Substitutions in a nanobody modelled against ribosomal RNA small subunit methyltransferase G

The target is a bacterial ribosomal RNA small subunit methyltransferase G, possibly a single domain of it.

Target sequence: MSSDAQPDDHPDLDALQTPPDSAAAVFGDREEVAVGYWRILATDGIDHGLMGPREVPRLWDRHILNCAVIGELIEKDERVFDVGSGAGLPGLPLAIARPDLSITLIEPLLRRSTFLERAVESLGLENVTVVRGRAEEKAVRAAVGLADVVTSRAVAPLSDSPSGPLPWFARAVG

Starting nanobody (VHH): QVQLVESGGGLVQAEGSLRLSCLVSGDIRYPPILGWYRQAPGKQREFVARISYPGKTKYADSVRGRFTISKDNSKKTLYLQMGSLQPEDTAVYYCRLDSSSDYWGQGTQVTVSS

Modelled complex:
């Protein structure tokens, strides 16, 4: 029995956070971690302007589960840079689905990089590093090293796309 | 609003055991990190243990191997099982919830006699 008799205007996040059946195929025993990421997007993601409230019902099918398609292009144990990561898409759901990968989230904006660091800590992700800066900066290049794969953000409505050629030799996906 | 209520503190002899509980109430939207901190008289509050949303744990070196943090999501309760207690473990123990905001309990006293 719901306690919705209270005068709260919040949507029913419990109903919307229920993963579709296909999430089990993508995340396996890490599905609960993916639900945690869904909750982060549906709360702080909205509050930080990384996506609009109208995206909440589509977070699973438009944003989170899309990592499976990208993951098909990535070999075991590869190093992946997610340039201009924004809300962490696709880097964070990929890191959840593929604990074998080493994921570096590169994000120039302080508020967004702080959002990513909190998400990584809350979700207990050990295969993710957040780097604040632009990928073309000398200090960033020195900090991140080499990648096997580079992804760019194309799906977040409020995140900037990465700009310019990347300084390291890696194959681009997405 | 979020409230944290600790229990289980008390007086125990050295080498003894105690189990602390922290009952969490309120609406917690952002996946929380739960933890225990302690403060001995005249000292700064120090980290003891934490547990992330999916259950990953971290411990201060001074308690590793002696203390175990756990949670029961159905009971909304965080636990700290303390074993091999020594007088230097004497402190007020605080439950912490780090979510959208940072929440602390009022503390429970643990006193370890020699």
């Amino acid at each position: 029995m719901s306690s919705d008799a209270q005068p709260d205007d919040h949507p029913d996040l419990d109903a919307l956070q229920t993963p579709p059946d296909s999430a089990a195929a993508v995340f396996g025993d890490r599905e609960e971690v993916a639900v945690g990421y869904w909750r982060i997007l549906a709360t702080d993601g909205i509050d930080h302007g990384l996506m609009g409230p109208r995206e909440v019902p589509r977070l699973w099918d438009r944003h989170i589960l899309n990592c499976a398609v990208i993951g098909e292009l990535i070999e075991k144990d590869e190093r992946v840079f997610d340039v201009g990561s924004g809300a962490g898409l696709p880097g964070l759901p990929l890191a959840i689905a593929r604990p074998d990968l080493s994921i570096t989230l590169i994000e120039p904006l302080l508020r967004r990089s702080t959002f990513l660091e909190r998400a990584v800590e809350s979700l207990g992700l050990e295969n993710v590093t957040v780097v604040r800066g632009r990928a073309e900066e000398k200090a960033v290049r020195a900090a991140v090293g080499l990648a096997d794969v580079v992804t760019s953000r194309a799906v977040a409505p409020l995140s900037d796309s990465p700009s310019g050629p990347l300084p390291w030799f890696a194959r681009a996906v997405g | 609003q979020v409230q944290l209520v600790e229990s289980g503190g008390g007086l125990v002899q050295a080498e003894g055991s105690l189990r602390l509980s922290c009952l969490v109430s309120g609406d917690i939207r952002y996946p929380p990190i739960l933890g225990w901190y302690r403060q001995a008289p005249g000292k700064q509050r120090e980290f003891v243990a934490r547990i992330s949303y999916p259950g990953k744990t971290k411990y201060a070196d001074s308690v590793r191997g002696r203390f175990t943090i756990s949670k029961d999501n159905s009971k909304k309760t965080l636990y700290l099982q303390m074993g091999s207690l020594q007088p230097e473990d004497t402190a007020v123990y605080y439950c912490r919830l780090d979510s959208s905001s940072d929440y602390w309990g009022q503390g429970t006293q643990v006193t370890v006699s020699s």

The site is mostly helical, centred on target residues E32 to D44 and R118 to L123, and mixes charged and nonpolar side chains. The starting binder meets it chiefly through CDR1 and CDR2. Numbering runs sequentially along each chain and follows no antibody scheme. All structures and outcomes here are computed predictions, not experimental measurements. Each mutant is made from, and compared with, the working design, meaning the best so far.

(1) Owing to S52→N/P54→M in CDR2, the predicted complex weakens greatly. Originally, binder S52 grazes target E121, S122 and G124, while P54 rests against target V33 and L123. The mutant has no reliable pose, and this pair alone cannot show which substitution is responsible.

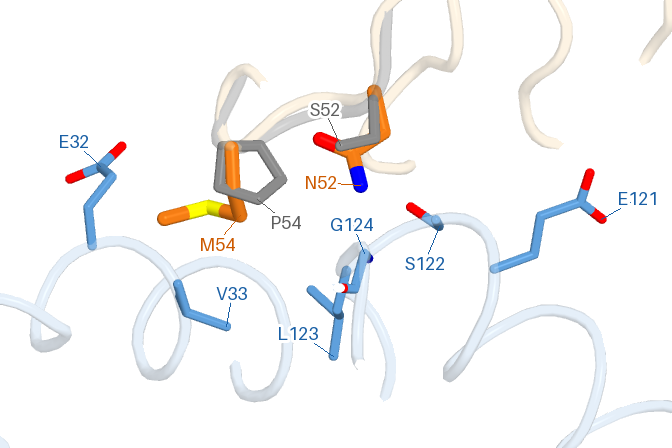
S52→N/P54→M, overlaid on the earlier pose near target V33, S122 and L123, with old side chains gray, new ones orange and target residues blue. Throughout, dashed lines are the polar contacts of just the one model drawn; the text follows the consensus of the predictions, so the two can differ.

(2) The Y53→R mutant looks like a large step backward in the model. This CDR2 tyrosine lies against target E32 and G36 and shares a backbone hydrogen bond with S122. With arginine, the binder cannot be placed confidently. A flexible, charged chain may be a poor substitute for a flat ring over the small G36, even with a glutamate nearby.

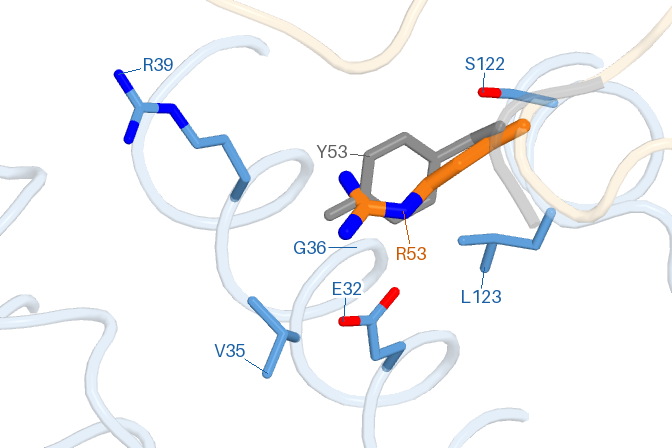
Y53→R beside target E32, G36 and S122.

(3) The predicted grip of the P31→R variant loosens sharply. In CDR1, the proline sits on target G36 and I40, and its backbone hydrogen-bonds to S122. No dependable pose remains. Arginine is probably too large for this spot, and it gives up proline's restraint on the loop.

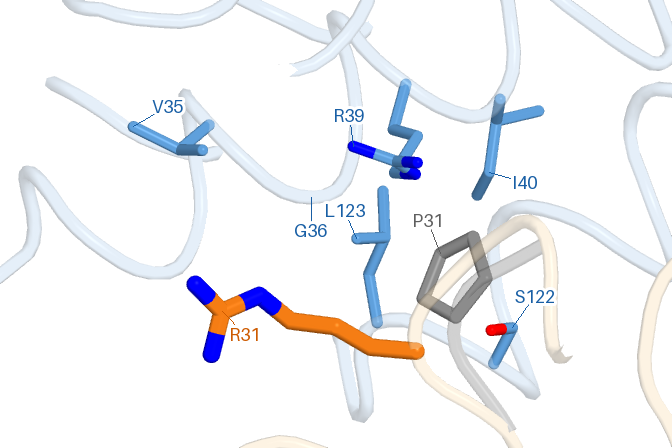
P31→R among target G36, I40 and S122.

(4) Y53→M is predicted to disfavor complex formation. Methionine replaces the ring that covers target E32 and G36, and the binder's placement becomes uncertain. Hydrophobic character alone appears insufficient here.

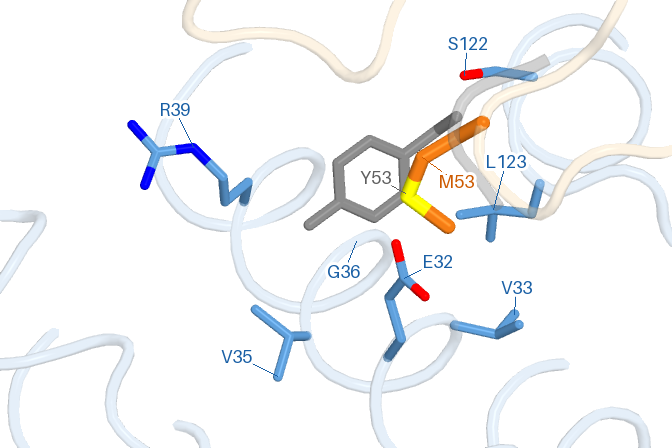
Y53→M near target E32, G36 and S122.

(5) The modelled interface for S52→N is better than that of the working design. Like the serine, the asparagine only brushes target E121, S122 and G124, now also reaching L123. Elsewhere, binder R29 gains a salt bridge to target D14 and binder S100 a hydrogen bond to D44, while P54 loses contact with V33. The benefit may therefore be indirect. S52→N is carried forward, and its success alone implicates P54→M in mutant 1.

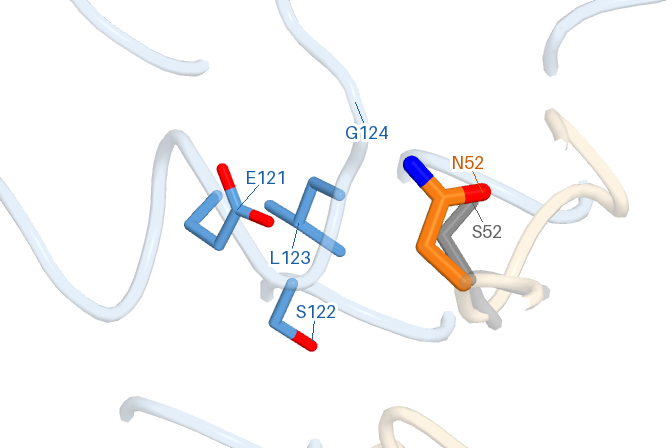
S52→N beside target E121 through G124.

(6) Consider Y53→N, which greatly worsens predicted binding. No reliable pose emerges. A short amide can form hydrogen bonds, but presumably cannot cover target E32 and G36 as tyrosine does.

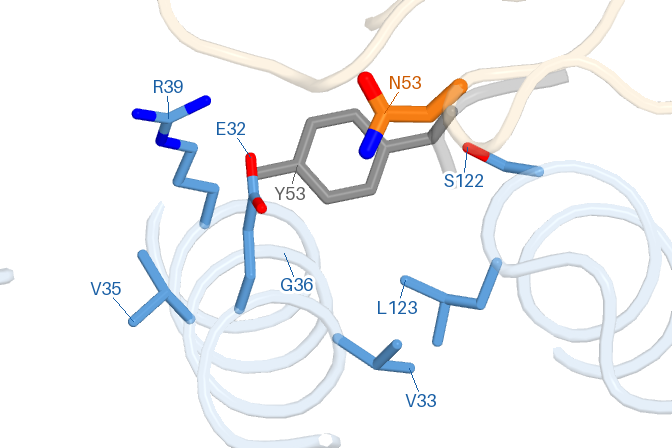
Y53→N near target E32, G36 and S122.

(7) Owing to P54→R, the modelled complex weakens. The proline contacts target L123, whereas the arginine, in a different pose, forms salt bridges with target D21 and E31 and hydrogen bonds to the backbone of P19 and P20. These polar contacts apparently do not compensate for leaving the original arrangement.

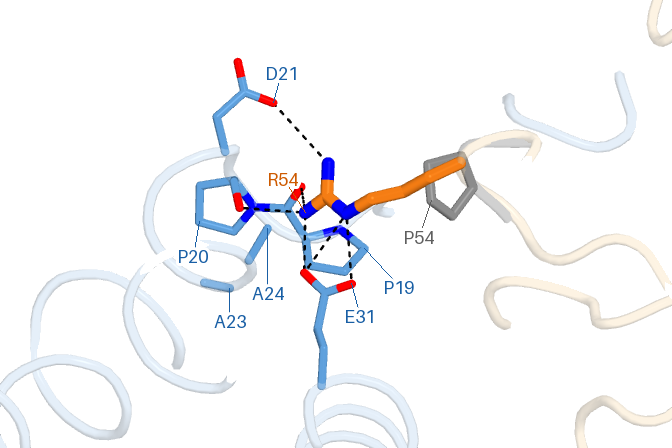
P54→R near target P19, P20, D21 and E31, with the old binder overlaid on the new pose.

(8) The Y30→F/S99→D mutant looks far poorer in the model. Before the change, Y30 in CDR1 lies against target I40 and D44, and the backbone of S99 in CDR3 hydrogen-bonds to target R118. The mutant cannot be positioned with confidence. Either the missing hydroxyl or the added negative charge could be responsible.

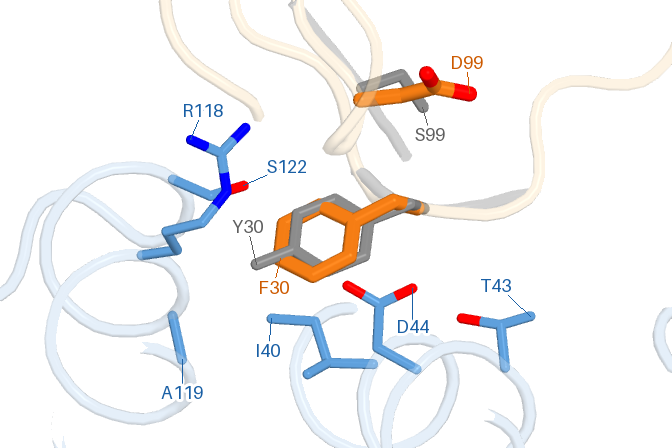
Y30→F/S99→D with target I40, D44 and R118.

(9) The computed grip of the I28→V variant neither tightens nor loosens appreciably. Both CDR1 residues hydrogen-bond to target R39 through their backbone, which plausibly explains why trimming the side chain matters little. The working design keeps I28.

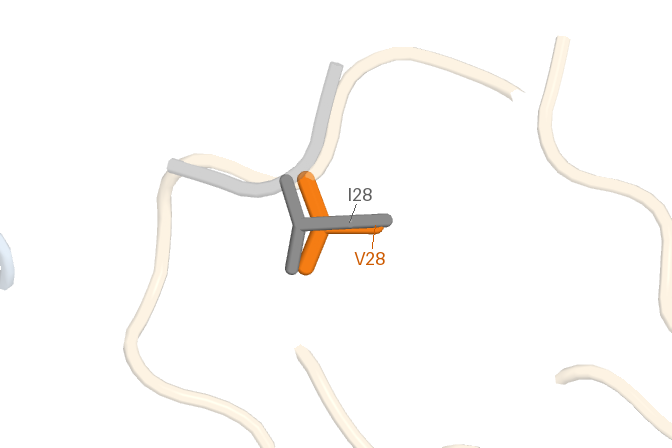
I28→V, with no target residue close enough to be drawn.

(10) L34→M/P54→V is predicted to favor complex formation. Position 34 in CDR1 makes no stable target contact with either side chain, and V54 rests on target L123 as the proline did. Binder N52 now packs against target S122, Y53 against L123, and Y30 hydrogen-bonds to the backbone of A119. The loops may sit more closely, although neither substitution can be credited alone. Both are carried forward.

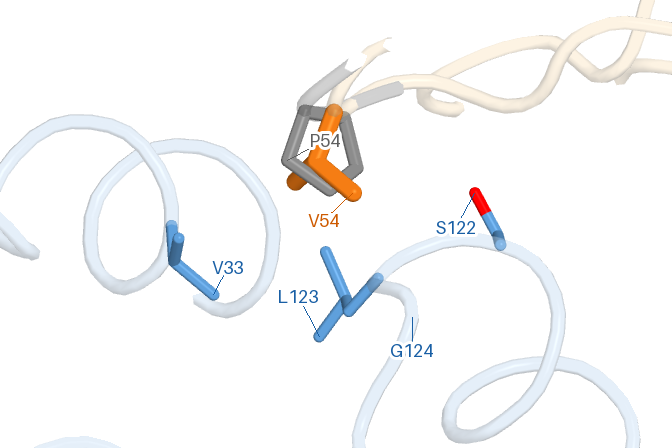
P54→V near target V33, S122, L123 and G124.

(11) The predicted interface for V54→F/S100→Y is far worse than that of the working design. Bulky rings replace the valine on target L123 and the CDR3 serine that hydrogen-bonds to target D44. No trustworthy pose results. Crowding is plausible at either position.

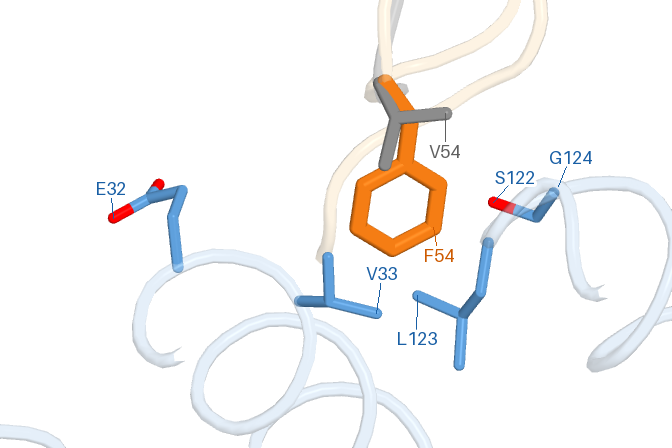
V54→F, overlaid on the earlier pose near target V33 and L123.

(12) Consider R29→Y/Y30→H in CDR1, which greatly worsens predicted binding. Y29 keeps the arginine's contact with target L13 but loses T43 and the backbone hydrogen bond to R39. H30 still touches target I40 and D44 and gains a hydrogen bond to D44, but no longer reaches R118 or A119. Binder I28 also loses its bond to R39, suggesting that the pair loosens the loop's backbone anchoring.

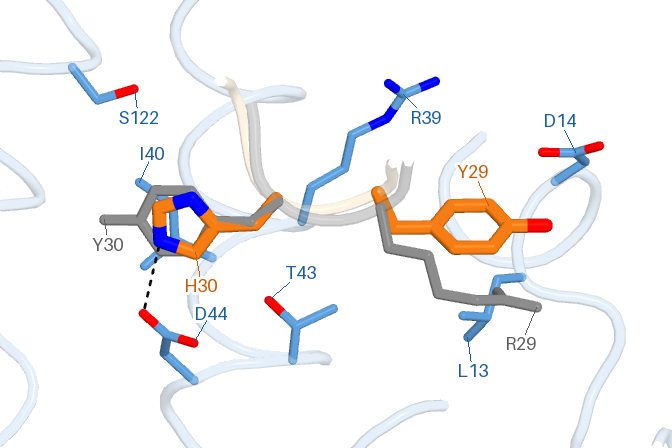
R29→Y/Y30→H with target L13, R39, I40, T43 and D44.

(13) Owing to P31→H, the predicted complex weakens severely. Proline nestles against target G36, R39 and I40 and bonds to S122, whereas histidine makes no lasting contact. Binder I28 and R29 both lose their backbone bonds to R39, and R29 leaves T43. New contacts from binder Y30 to T43 and N52 to the S122 backbone do not compensate. As with arginine, a larger residue seems to unseat CDR1.

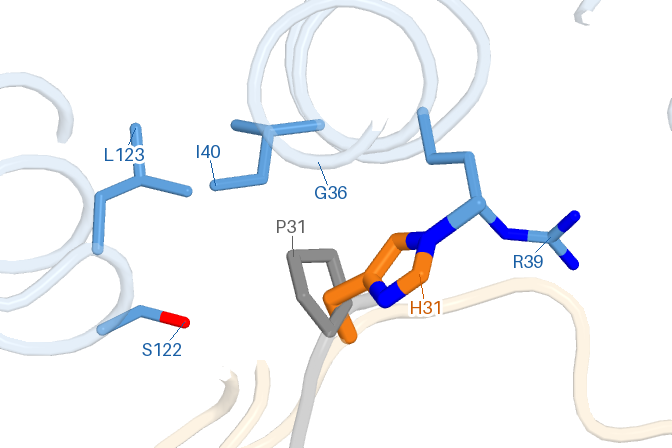
P31→H among target G36, R39, I40 and S122.

(14) The Y53→F mutant looks much worse in the model. Phenylalanine preserves the packing on target E32, G36 and L123 and the backbone bond with S122, but lacks the hydroxyl that by now bonds to the E32 backbone. Binder Y30 and S100 also lose their hydrogen bonds to target A119 and D44. Together with the earlier replacements, this suggests that both ring and hydroxyl matter.

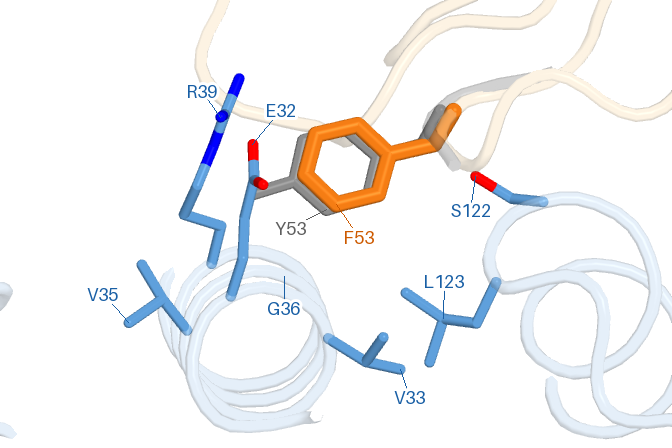
Y53→F beside target E32, G36, S122 and L123.

(15) The predicted grip of the Y30→D/S100→Y variant loosens greatly. D30 gives up the tyrosine's contacts with target I40, R118 and A119 and puts a negative charge near the acidic D44. Y100 trades the serine's hydrogen bond to D44 for packing on target D44, D47 and H48. Binder R29 gains a salt bridge to D47 but leaves L13. Repulsion and lost packing are plausible causes, though the substitutions are not separated.

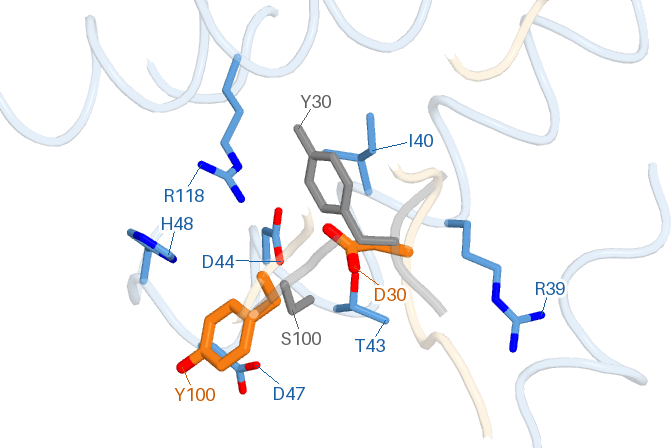
Y30→D/S100→Y with target I40, D44, D47, H48 and R118.

(16) Y30→R/V54→L is predicted to strongly disfavor complex formation. The changes remove the ring lying on target I40, D44 and R118 and enlarge the residue against L123, leaving no credible pose. Arginine might pair with D44, but it could also repel R118, and leucine may be too large. Neither explanation is isolated.

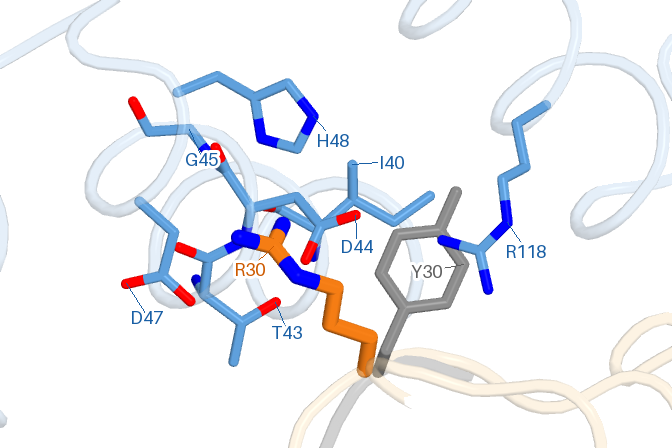
Y30→R, overlaid on the earlier pose near target I40, D44 and R118.

(17) The modelled interface for S99→A is better than that of the working design. Alanine keeps the backbone hydrogen bond to target R118, so the serine hydroxyl appears dispensable. Binder R29 gains a hydrogen bond to target Q17 and packs on R39, while Y30 loses its bond to A119. The local contacts do not explain the gain. The substitution is retained.

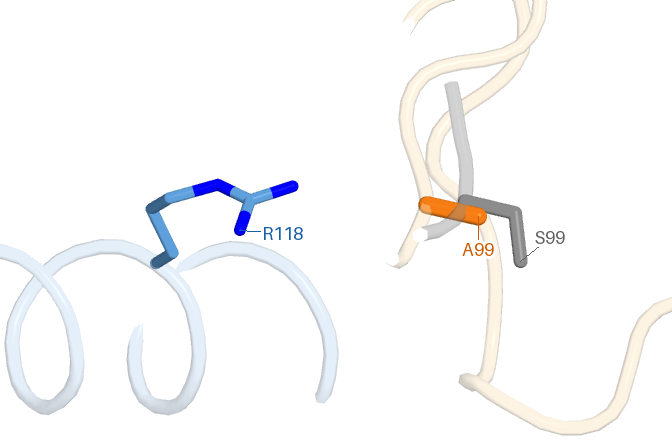
S99→A beside target R118.

The best design overall is mutant 17, carrying L34→M/S52→N/P54→V/S99→A. It is predicted to be far better than the starting nanobody, with a confidently modelled interface.

Final sequence: QVQLVESGGGLVQAEGSLRLSCLVSGDIRYPPIMGWYRQAPGKQREFVARINYVGKTKYADSVRGRFTISKDNSKKTLYLQMGSLQPEDTAVYYCRLDASSDYWGQGTQVTVSS

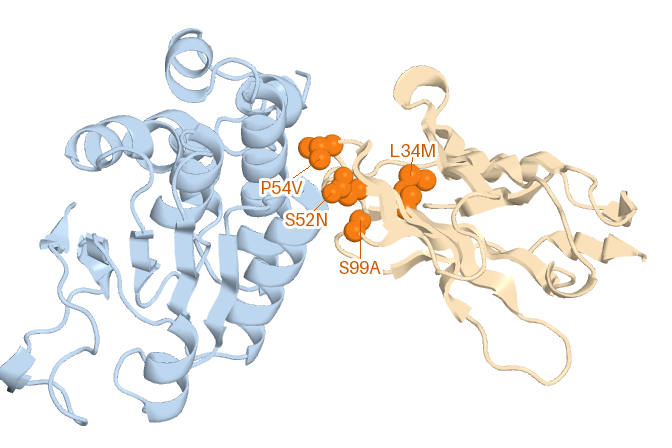
The final complex, with the target pale blue, the binder pale orange and side chains that differ from the start as orange spheres.

For this target, the predictions favor a binder that keeps P31 in CDR1, compact against target G36, R39 and I40, and Y53 in CDR2, with its ring on target E32, G36 and L123 and its hydroxyl bonded to E32. Every replacement at these positions fares worse. They also favor Y30 over target I40 and D44, and R29 reaching target D14, Q17 and R39, although these were changed only in double mutants.

Around this core, the favored residues are modest in size: asparagine at 52 beside target S122, a compact nonpolar residue at 54 on L123, alanine at 99 with its backbone bonded to R118, and serine at 100 bonded to D44. Position 28 accepts isoleucine or valine. The final model also pairs binder R50, K56 and D98 with target E121, E126 and R118, respectively, but these salt bridges were not tested by substitution.

The predictions argue against large residues at 31, any of the tested replacements for Y53, and methionine or arginine at 54. With less certainty, because the evidence comes from paired changes, they also discourage leucine or phenylalanine at 54, tyrosine at 100, and an acidic residue facing target D44.